User: What is the target, and where does this nanobody sit on it?

Target sequence: MYKGLLGAMIITAADRANPDDTPNDIDREFINLFMVFNENGEDEDEEGHLMHAINGTVFGNLPGLNMKKGDRVRWHFIGMGTEVDLHTPHWHGETVLHQGHRKDVVDLLPGTMTSADMTITNPGIWLYHCHVTDHITAGMIATYQVDE

Starting nanobody: DVQLVESGGGLVQPGGSLRLSCAASGRTISNYLNGWFRQAPGKAREFVVAIVGDLTIKDAVSLEGRFTISRDNAKNTVYLQINSLRPEDTAVYYCASRELSFGMNVTSPETYDYWGQGTLVTVSS

Predicted starting complex, target first:
Amino acid sequence: MYKGLLGAMIITAADRANPDDTPNDIDREFINLFMVFNENGEDEDEEGHLMHAINGTVFGNLPGLNMKKGDRVRWHFIGMGTEVDLHTPHWHGETVLHQGHRKDVVDLLPGTMTSADMTITNPGIWLYHCHVTDHITAGMIATYQVDE
Amino acid sequence: DVQLVESGGGLVQPGGSLRLSCAASGRTISNYLNGWFRQAPGKAREFVVAIVGDLTIKDAVSLEGRFTISRDNAKNTVYLQINSLRPEDTAVYYCASRELSFGMNVTSPETYDYWGQGTLVTVSS
Repeated sequence: MYKGLLGAMIITAADRANPDDTPNDIDREFINLFMVFNENGEDEDEEGHLMHAINGTVFGNLPGLNMKKGDRVRWHFIGMGTEVDLHTPHWHGETVLHQGHRKDVVDLLPGTMTSADMTITNPGIWLYHCHVTDHITAGMIATYQVDE
Repeated sequence: DVQLVESGGGLVQPGGSLRLSCAASGRTISNYLNGWFRQAPGKAREFVVAIVGDLTIKDAVSLEGRFTISRDNAKNTVYLQINSLRPEDTAVYYCASRELSFGMNVTSPETYDYWGQGTLVTVSS
């Protein structure tokens, strides 16, 4: 898992897809992988070198979460890793529709995938992070930016 | 019960640099959202830059990387380095702080609970 052999496939039903296979009910899609990466070389028990990362980045180095007021955004989450990879993606400033419920946090365990839909209403730069406290301070925090 | 005091403002020539300091007392602010705003005459307060933990937050469009925030946790102090100063940067600069909480719009002044009194930066024209 830690060797960079990761990808995602998004499958959309034909009657819900544009000709280029993108969804016809949203304006933007984001794929976010929540995972703790081991930078400790061969000693996986050393917590001082564990990257608590979103898409392999820590402490706001996650590019490309830009959108504008009115966008319909689908967030795709991939949980990977080991038993320490209990994650709860959380947004400031917006809620999502997830599994039929209005939420501001979603649950994500290793080997699971889930999607949530957000309608963007509030311009600004908002915090976005795993809601597990140790993971925030270890780097699982970023922003999303809403123009307009 | 958090007090913020800015210092380091003054008169500078275009192209110059300044380092502003924001000394905090009352509580440690190392884990807070800490930011810098500025207010030019006749204008609303404008977001400049913020820091939370090791995350630096900048508006993607503005300021061309001329403004850099940093923090010294041992001194409970936040800094703003301003380079390549322009006359348009003339403003009162405020540091602001808030304990992490729900619904935080980093660029909105209403997000921040604690404010300094401001330090004036004047760039000669």

Expert: The target is a plastocyanin-like domain-containing protein, possibly just one domain of it. The site combines largely hydrophobic strand residues, including I125, W126, L127, I141 and A142, with loop residues F59, G60, H92 and P123.

The binder is a 125-residue VHH whose CDR2 lies against target F59 and I141, while CDR3 runs past H92 and along I125. Numbering is sequential along each chain, with no antibody scheme. Structures, and whether an edit strengthens, weakens or maintains binding, are computed rather than measured.

User: What happens with L100W and N105W in the binder?

Expert: This variant comes out behind the starting design in the prediction. In CDR3, L100 only grazes target L127, while N105 hydrogen-bonds to the backbone of target P123 and rests against W126. The variant has no reliable pose. Two large indole rings may crowd the loop, but their effects cannot be separated.

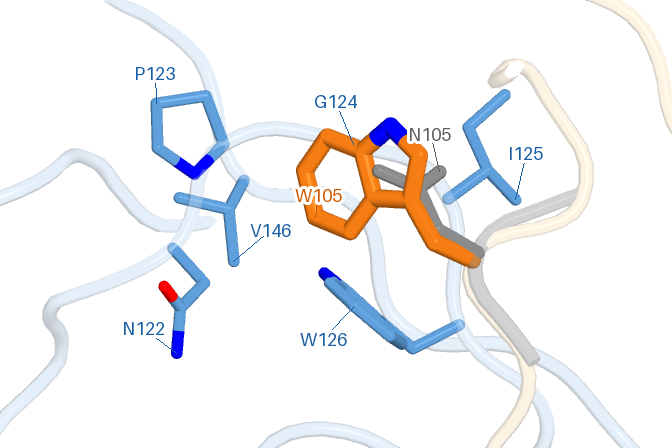
N105W is overlaid on the earlier pose near target P123 and W126, with the old side chain gray, the new one orange and target residues blue. The close-ups each come from a single predicted structure, whose polar contacts are dashed; some don't hold up in repeat predictions, and the text doesn't count them.

User: How does V106Y fare?

Expert: It is predicted to be damaging. Binder V106 forms a backbone-to-backbone hydrogen bond with target I125 and nestles against I125 and L127. With tyrosine, the binder cannot be placed confidently, suggesting that the closely paired backbones leave little room for a ring.

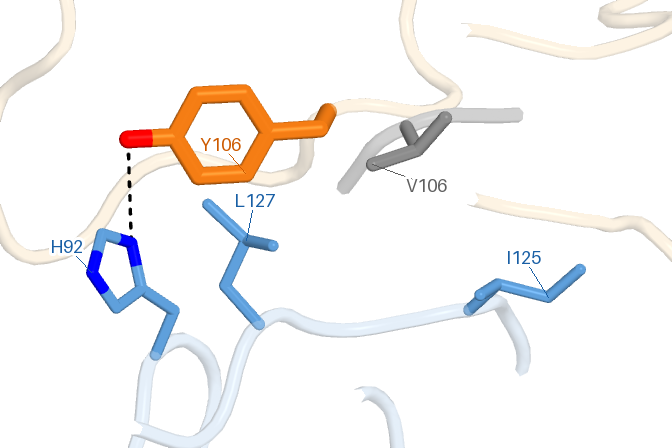
V106Y is shown with target H92, I125 and L127.

User: What about L55F with G103P?

Expert: Predicted affinity decreases. L55 in CDR2 sits against target F59, G60, I141 and A142, and the backbone of G103 in CDR3 hydrogen-bonds to target H92. The new contacts are uncertain. Phenylalanine may be too wide, or proline may constrain the loop unfavorably.

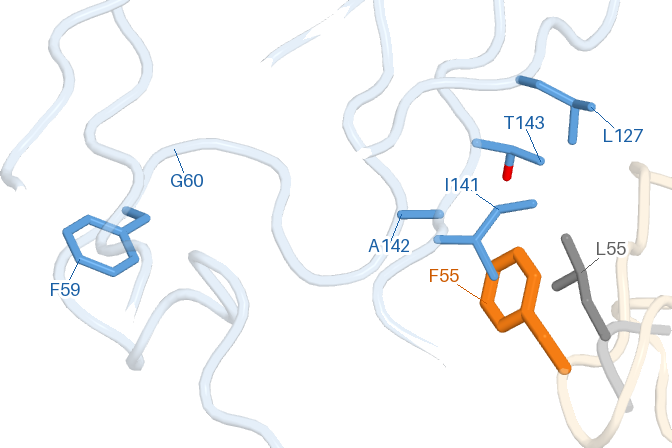
L55F is shown among target F59, G60, I141 and A142.

User: And G103R alone?

Expert: It gives a poorer predicted binder. No dependable pose emerges, so the fate of glycine's backbone bond to target H92 is unknown. A long, charged side chain may be hard to accommodate where the main chain approaches the target so closely.

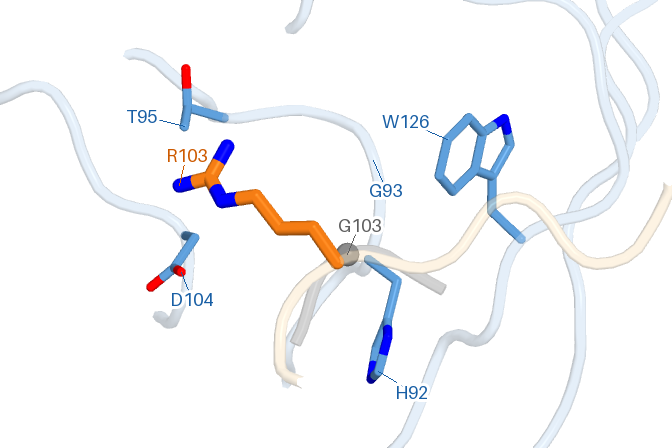
G103R is shown with target H92, G93, T95, D104 and W126.

User: What do D54F and G103Y do together?

Expert: They are predicted to destabilize the complex. D54 in CDR2 originally leans on target F59, and binder G103 bonds to target H92. The variant's placement is unresolved. Bulk at 103 is a plausible problem, although replacing the aspartate could also contribute.

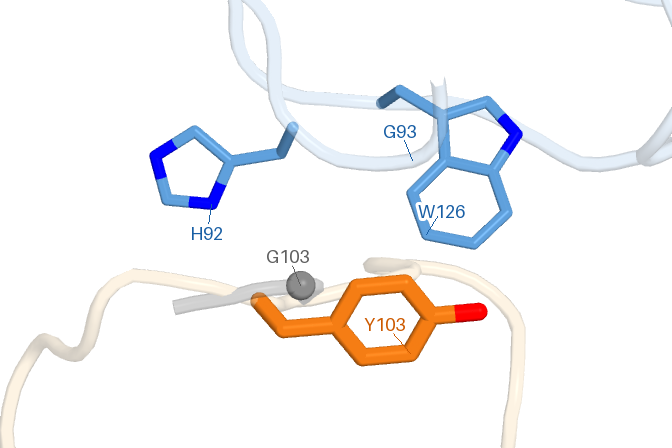
G103Y is shown beside target H92, G93 and W126.

User: How about L100Y with V106Y?

Expert: The pair comes out behind in the prediction, leaving the starting design as the running best. Binder L100 skims target L127, and V106 fits against target I125 and L127, but the tyrosines yield no trustworthy pose. Since V106Y is unfavorable alone, this says little about L100Y.

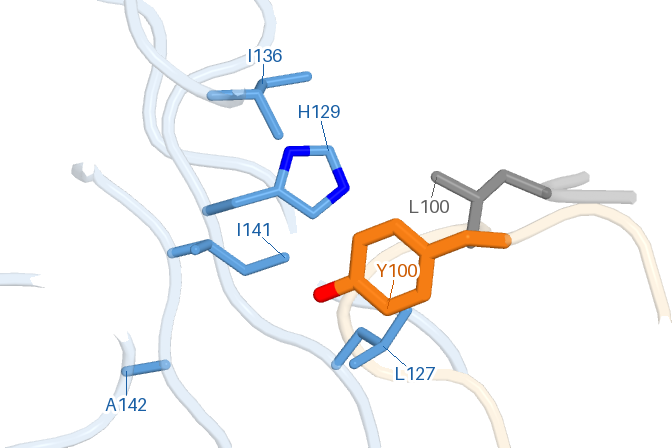
L100Y is overlaid on the earlier pose near target L127, H129, I136 and I141.

User: What does L55M do?

Expert: Predicted affinity increases, and this variant becomes the running best. Methionine keeps leucine's contacts with target F59, G60, I141 and A142 and also reaches T143. Its longer, unbranched chain probably follows this surface more easily. Elsewhere, binder D59 and the backbone of binder A60 gain hydrogen bonds to target Q145, while binder M104 loses its packing against target H92.

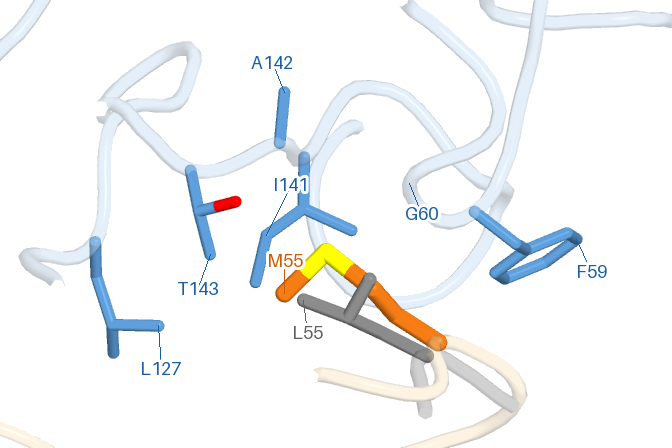
L55M is shown with target F59, G60, I141, A142 and T143.

User: What is the result of M104Q?

Expert: It is predicted to be strongly damaging. In the running best, M104 in CDR3 bonds through its backbone to target H92 and lies against L127. Glutamine leaves the pose uncertain. Trading a hydrophobic side chain for a polar amide may remove support that this version of the loop needs.

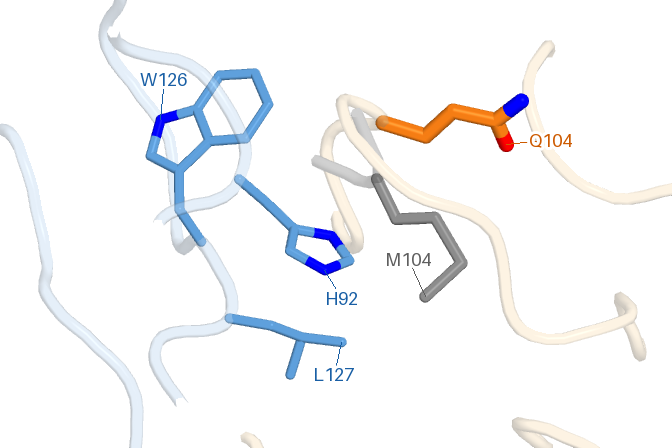
M104Q is shown near target H92, W126 and L127.

User: And G53L?

Expert: This edit is predicted to stabilize the complex and is carried forward with L55M. G53 in CDR2 has no lasting target contact, whereas leucine meets target F59, I136, T137 and I141. It likely helps by covering a mostly nonpolar patch that glycine cannot reach. Binder M104 also regains its packing against target H92.

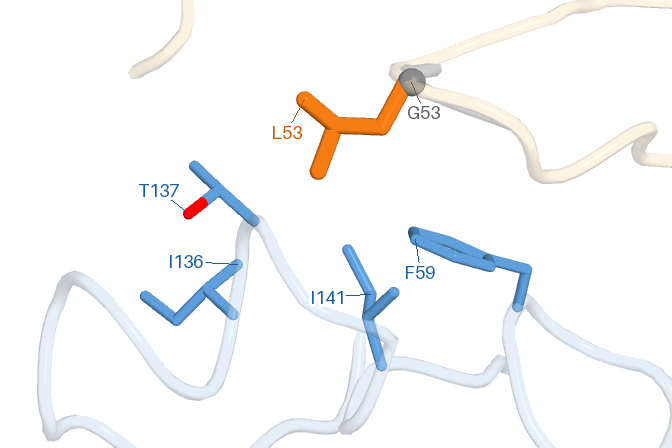
G53L is shown with target F59, I136, T137 and I141.

User: How does M104Q fare on this background?

Expert: It gives a poorer predicted binder than the running best. Glutamine retains the backbone hydrogen bond to target H92 but loses methionine's packing against H92 and L127. That lost packing probably accounts for the cost in this setting.

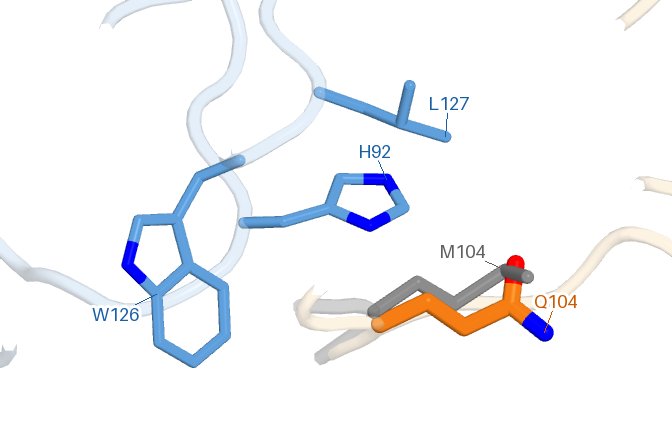
M104Q is shown beside target H92, W126 and L127.

User: What comes of M104Y with V106W?

Expert: Predicted affinity decreases sharply. In the running best, binder M104 and V106 both touch target L127, and their backbones bond to target H92 and I125, respectively. With two aromatic replacements, no credible placement emerges. The rings may compete for space around L127, though neither edit can be blamed individually.

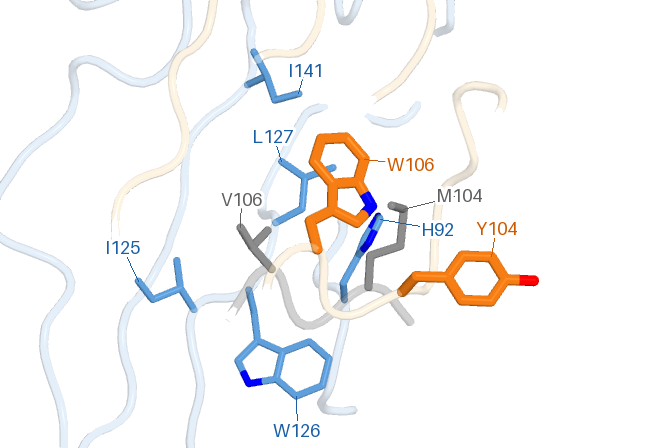
V106W and M104Y are shown with target H92, I125, W126 and L127.

User: What about G103A together with M104Q?

Expert: The pair comes out ahead in the prediction, and both edits join the running best. Binder A103 keeps the backbone bond to target H92, while Q104 gives up methionine's contacts with target H92 and L127 and settles against W126. Binder L100 now presses on target L127, and binder N105 on target G124. The hydrogen bonds to target Q145 and P123 disappear.

Because M104Q alone is unfavorable on the same background, adding alanine makes the difference, perhaps by restricting the loop's shape with little extra bulk. Whether G103A would help without glutamine is unknown.

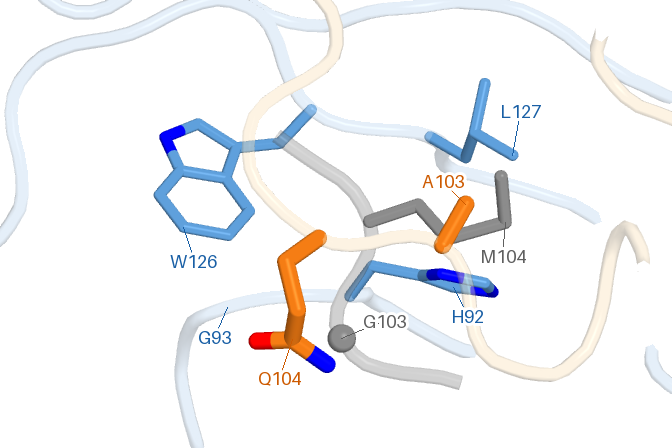
M104Q and G103A are shown with target H92, G93, W126 and L127.

User: What does K58P do?

Expert: It is predicted to destabilize the complex substantially. At this CDR2 position, lysine and proline alike only brush target I125. Binder N105 regains its bond to target P123 but leaves G124, and binder L100 loses its packing against target L127. These shifts do not readily explain so large a cost. Proline may strain the CDR2 backbone.

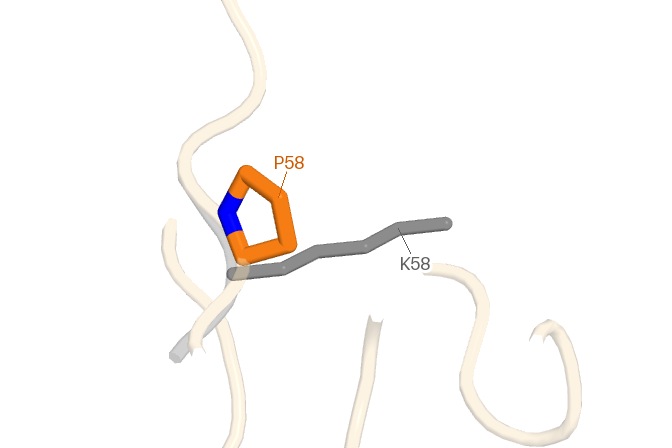
K58P is shown with no target residue close enough to draw.

User: How do L53R and Q104M fare together?

Expert: They come out far behind in the prediction. Arginine keeps only target T137 from leucine's patch, losing F59, I136 and I141. Methionine trades glutamine's contact with target W126 for packing against H92 and L127 and a backbone bond to H92. Binder L100, N105 and V106 each lose some packing. A charge on the hydrophobic patch is a likely cause, but the variant does not isolate it.

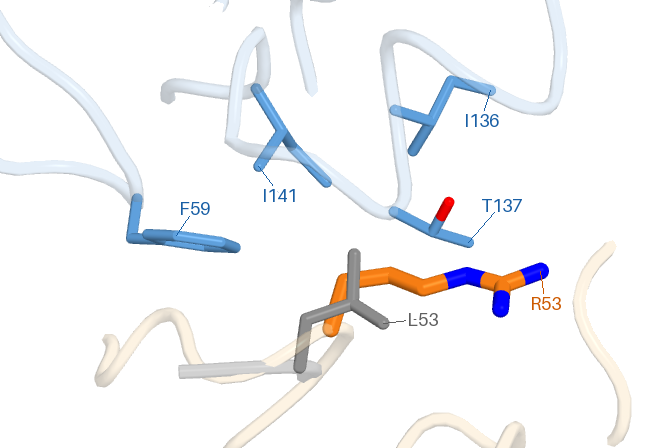
L53R is shown with target F59, I136, T137 and I141.

User: And R98V with T107I?

Expert: This CDR3 pair is predicted to be advantageous, and both edits are carried forward. Threonine touches target I125, while isoleucine covers both G124 and I125, and binder N105 recovers its bond to the backbone of target P123. Neither arginine nor valine at 98 makes a persistent target contact. The added nonpolar packing is a plausible reason, though R98V could act indirectly through the loop.

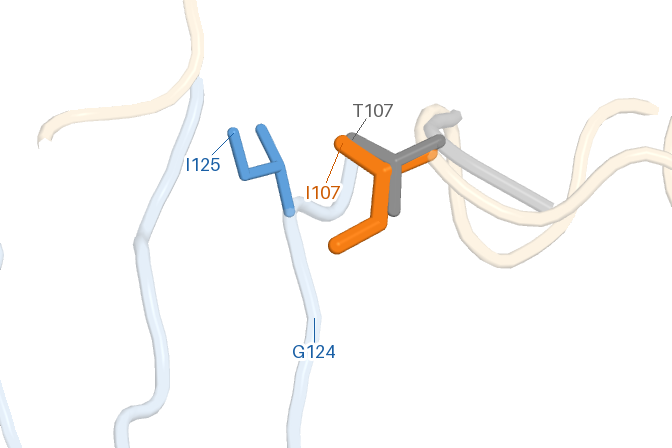
T107I is shown beside target G124 and I125.

User: What happens with D54S and I57T?

Expert: The result is a poorer predicted binder. Serine, like aspartate, rests on target F59. I57 in CDR2 lies against target I125 and T143, whereas the smaller, polar threonine scarcely reaches I125. Binder L100 also loses its packing against target L127. The contacts point toward I57T, without excluding a cost from D54S.

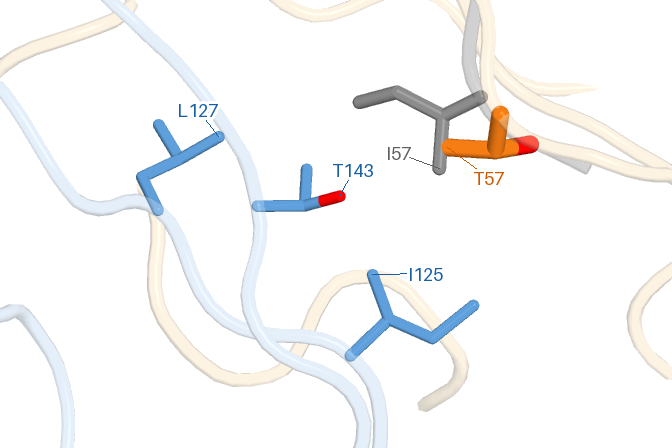
I57T is shown with target I125, L127 and T143.

User: How about M55L with A103F?

Expert: Predicted affinity decreases greatly. Leucine gives up methionine's reach to target T143. Phenylalanine keeps the backbone bond to target H92 and adds contact with G93. Binder D59, F102 and Q104 gain contacts with target Q145, H131 and H92, respectively, while binder L100 loses its packing against target L127. The contacts alone do not explain the size of the drop; undoing L55M and crowding position 103 may both contribute.

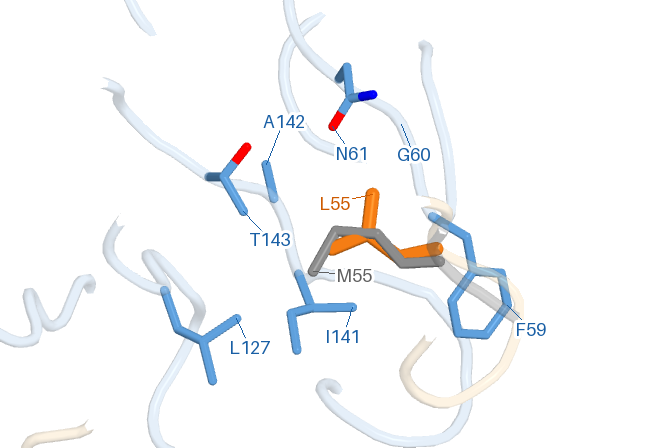
M55L is shown with target F59, G60, I141, A142 and T143.

User: Which design is best overall?

Expert: It carries G53L, L55M, R98V, G103A, M104Q and T107I. It is a far better predicted binder than the start, and its interface is modelled with confidence.

Final nanobody: DVQLVESGGGLVQPGGSLRLSCAASGRTISNYLNGWFRQAPGKAREFVVAIVLDMTIKDAVSLEGRFTISRDNAKNTVYLQINSLRPEDTAVYYCASVELSFAQNVISPETYDYWGQGTLVTVSS

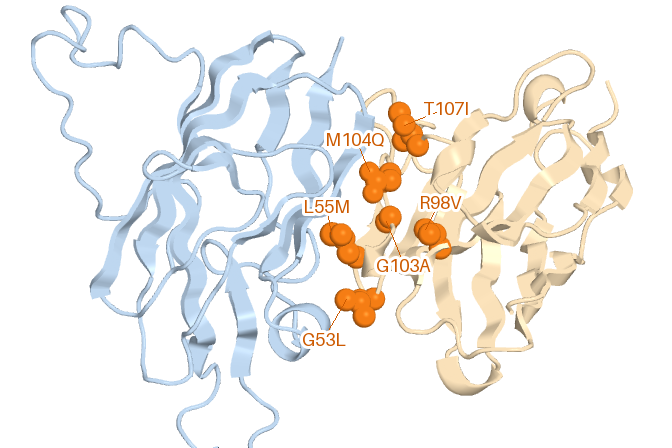
The whole final complex is shown with the target pale blue, the binder pale orange and side chains that differ from the start as orange spheres.

User: What does this target want from a binder?

Expert: In CDR2, the predictions favor nonaromatic hydrophobic side chains: leucine at 53 over target F59, I136 and I141, methionine at 55 reaching target T143, and isoleucine at 57 against target I125 and T143.

In CDR3, they favor compact residues where the backbone makes hydrogen bonds, with alanine at 103 by target H92 and valine at 106 along target I125. Asparagine at 105 bonds to the backbone of target P123 and I125, and leucine at 100 rests on target L127. Isoleucine at 107 covers target G124 and I125, though its benefit is seen only together with R98V. Glutamine at 104 is favored only alongside A103.

The predictions argue against arginine at 103, tyrosine at 106 and proline at 58. Evidence from paired edits also discourages, less directly, a charge at 53, a small polar residue at 57 and aromatic rings at the other interface positions tried.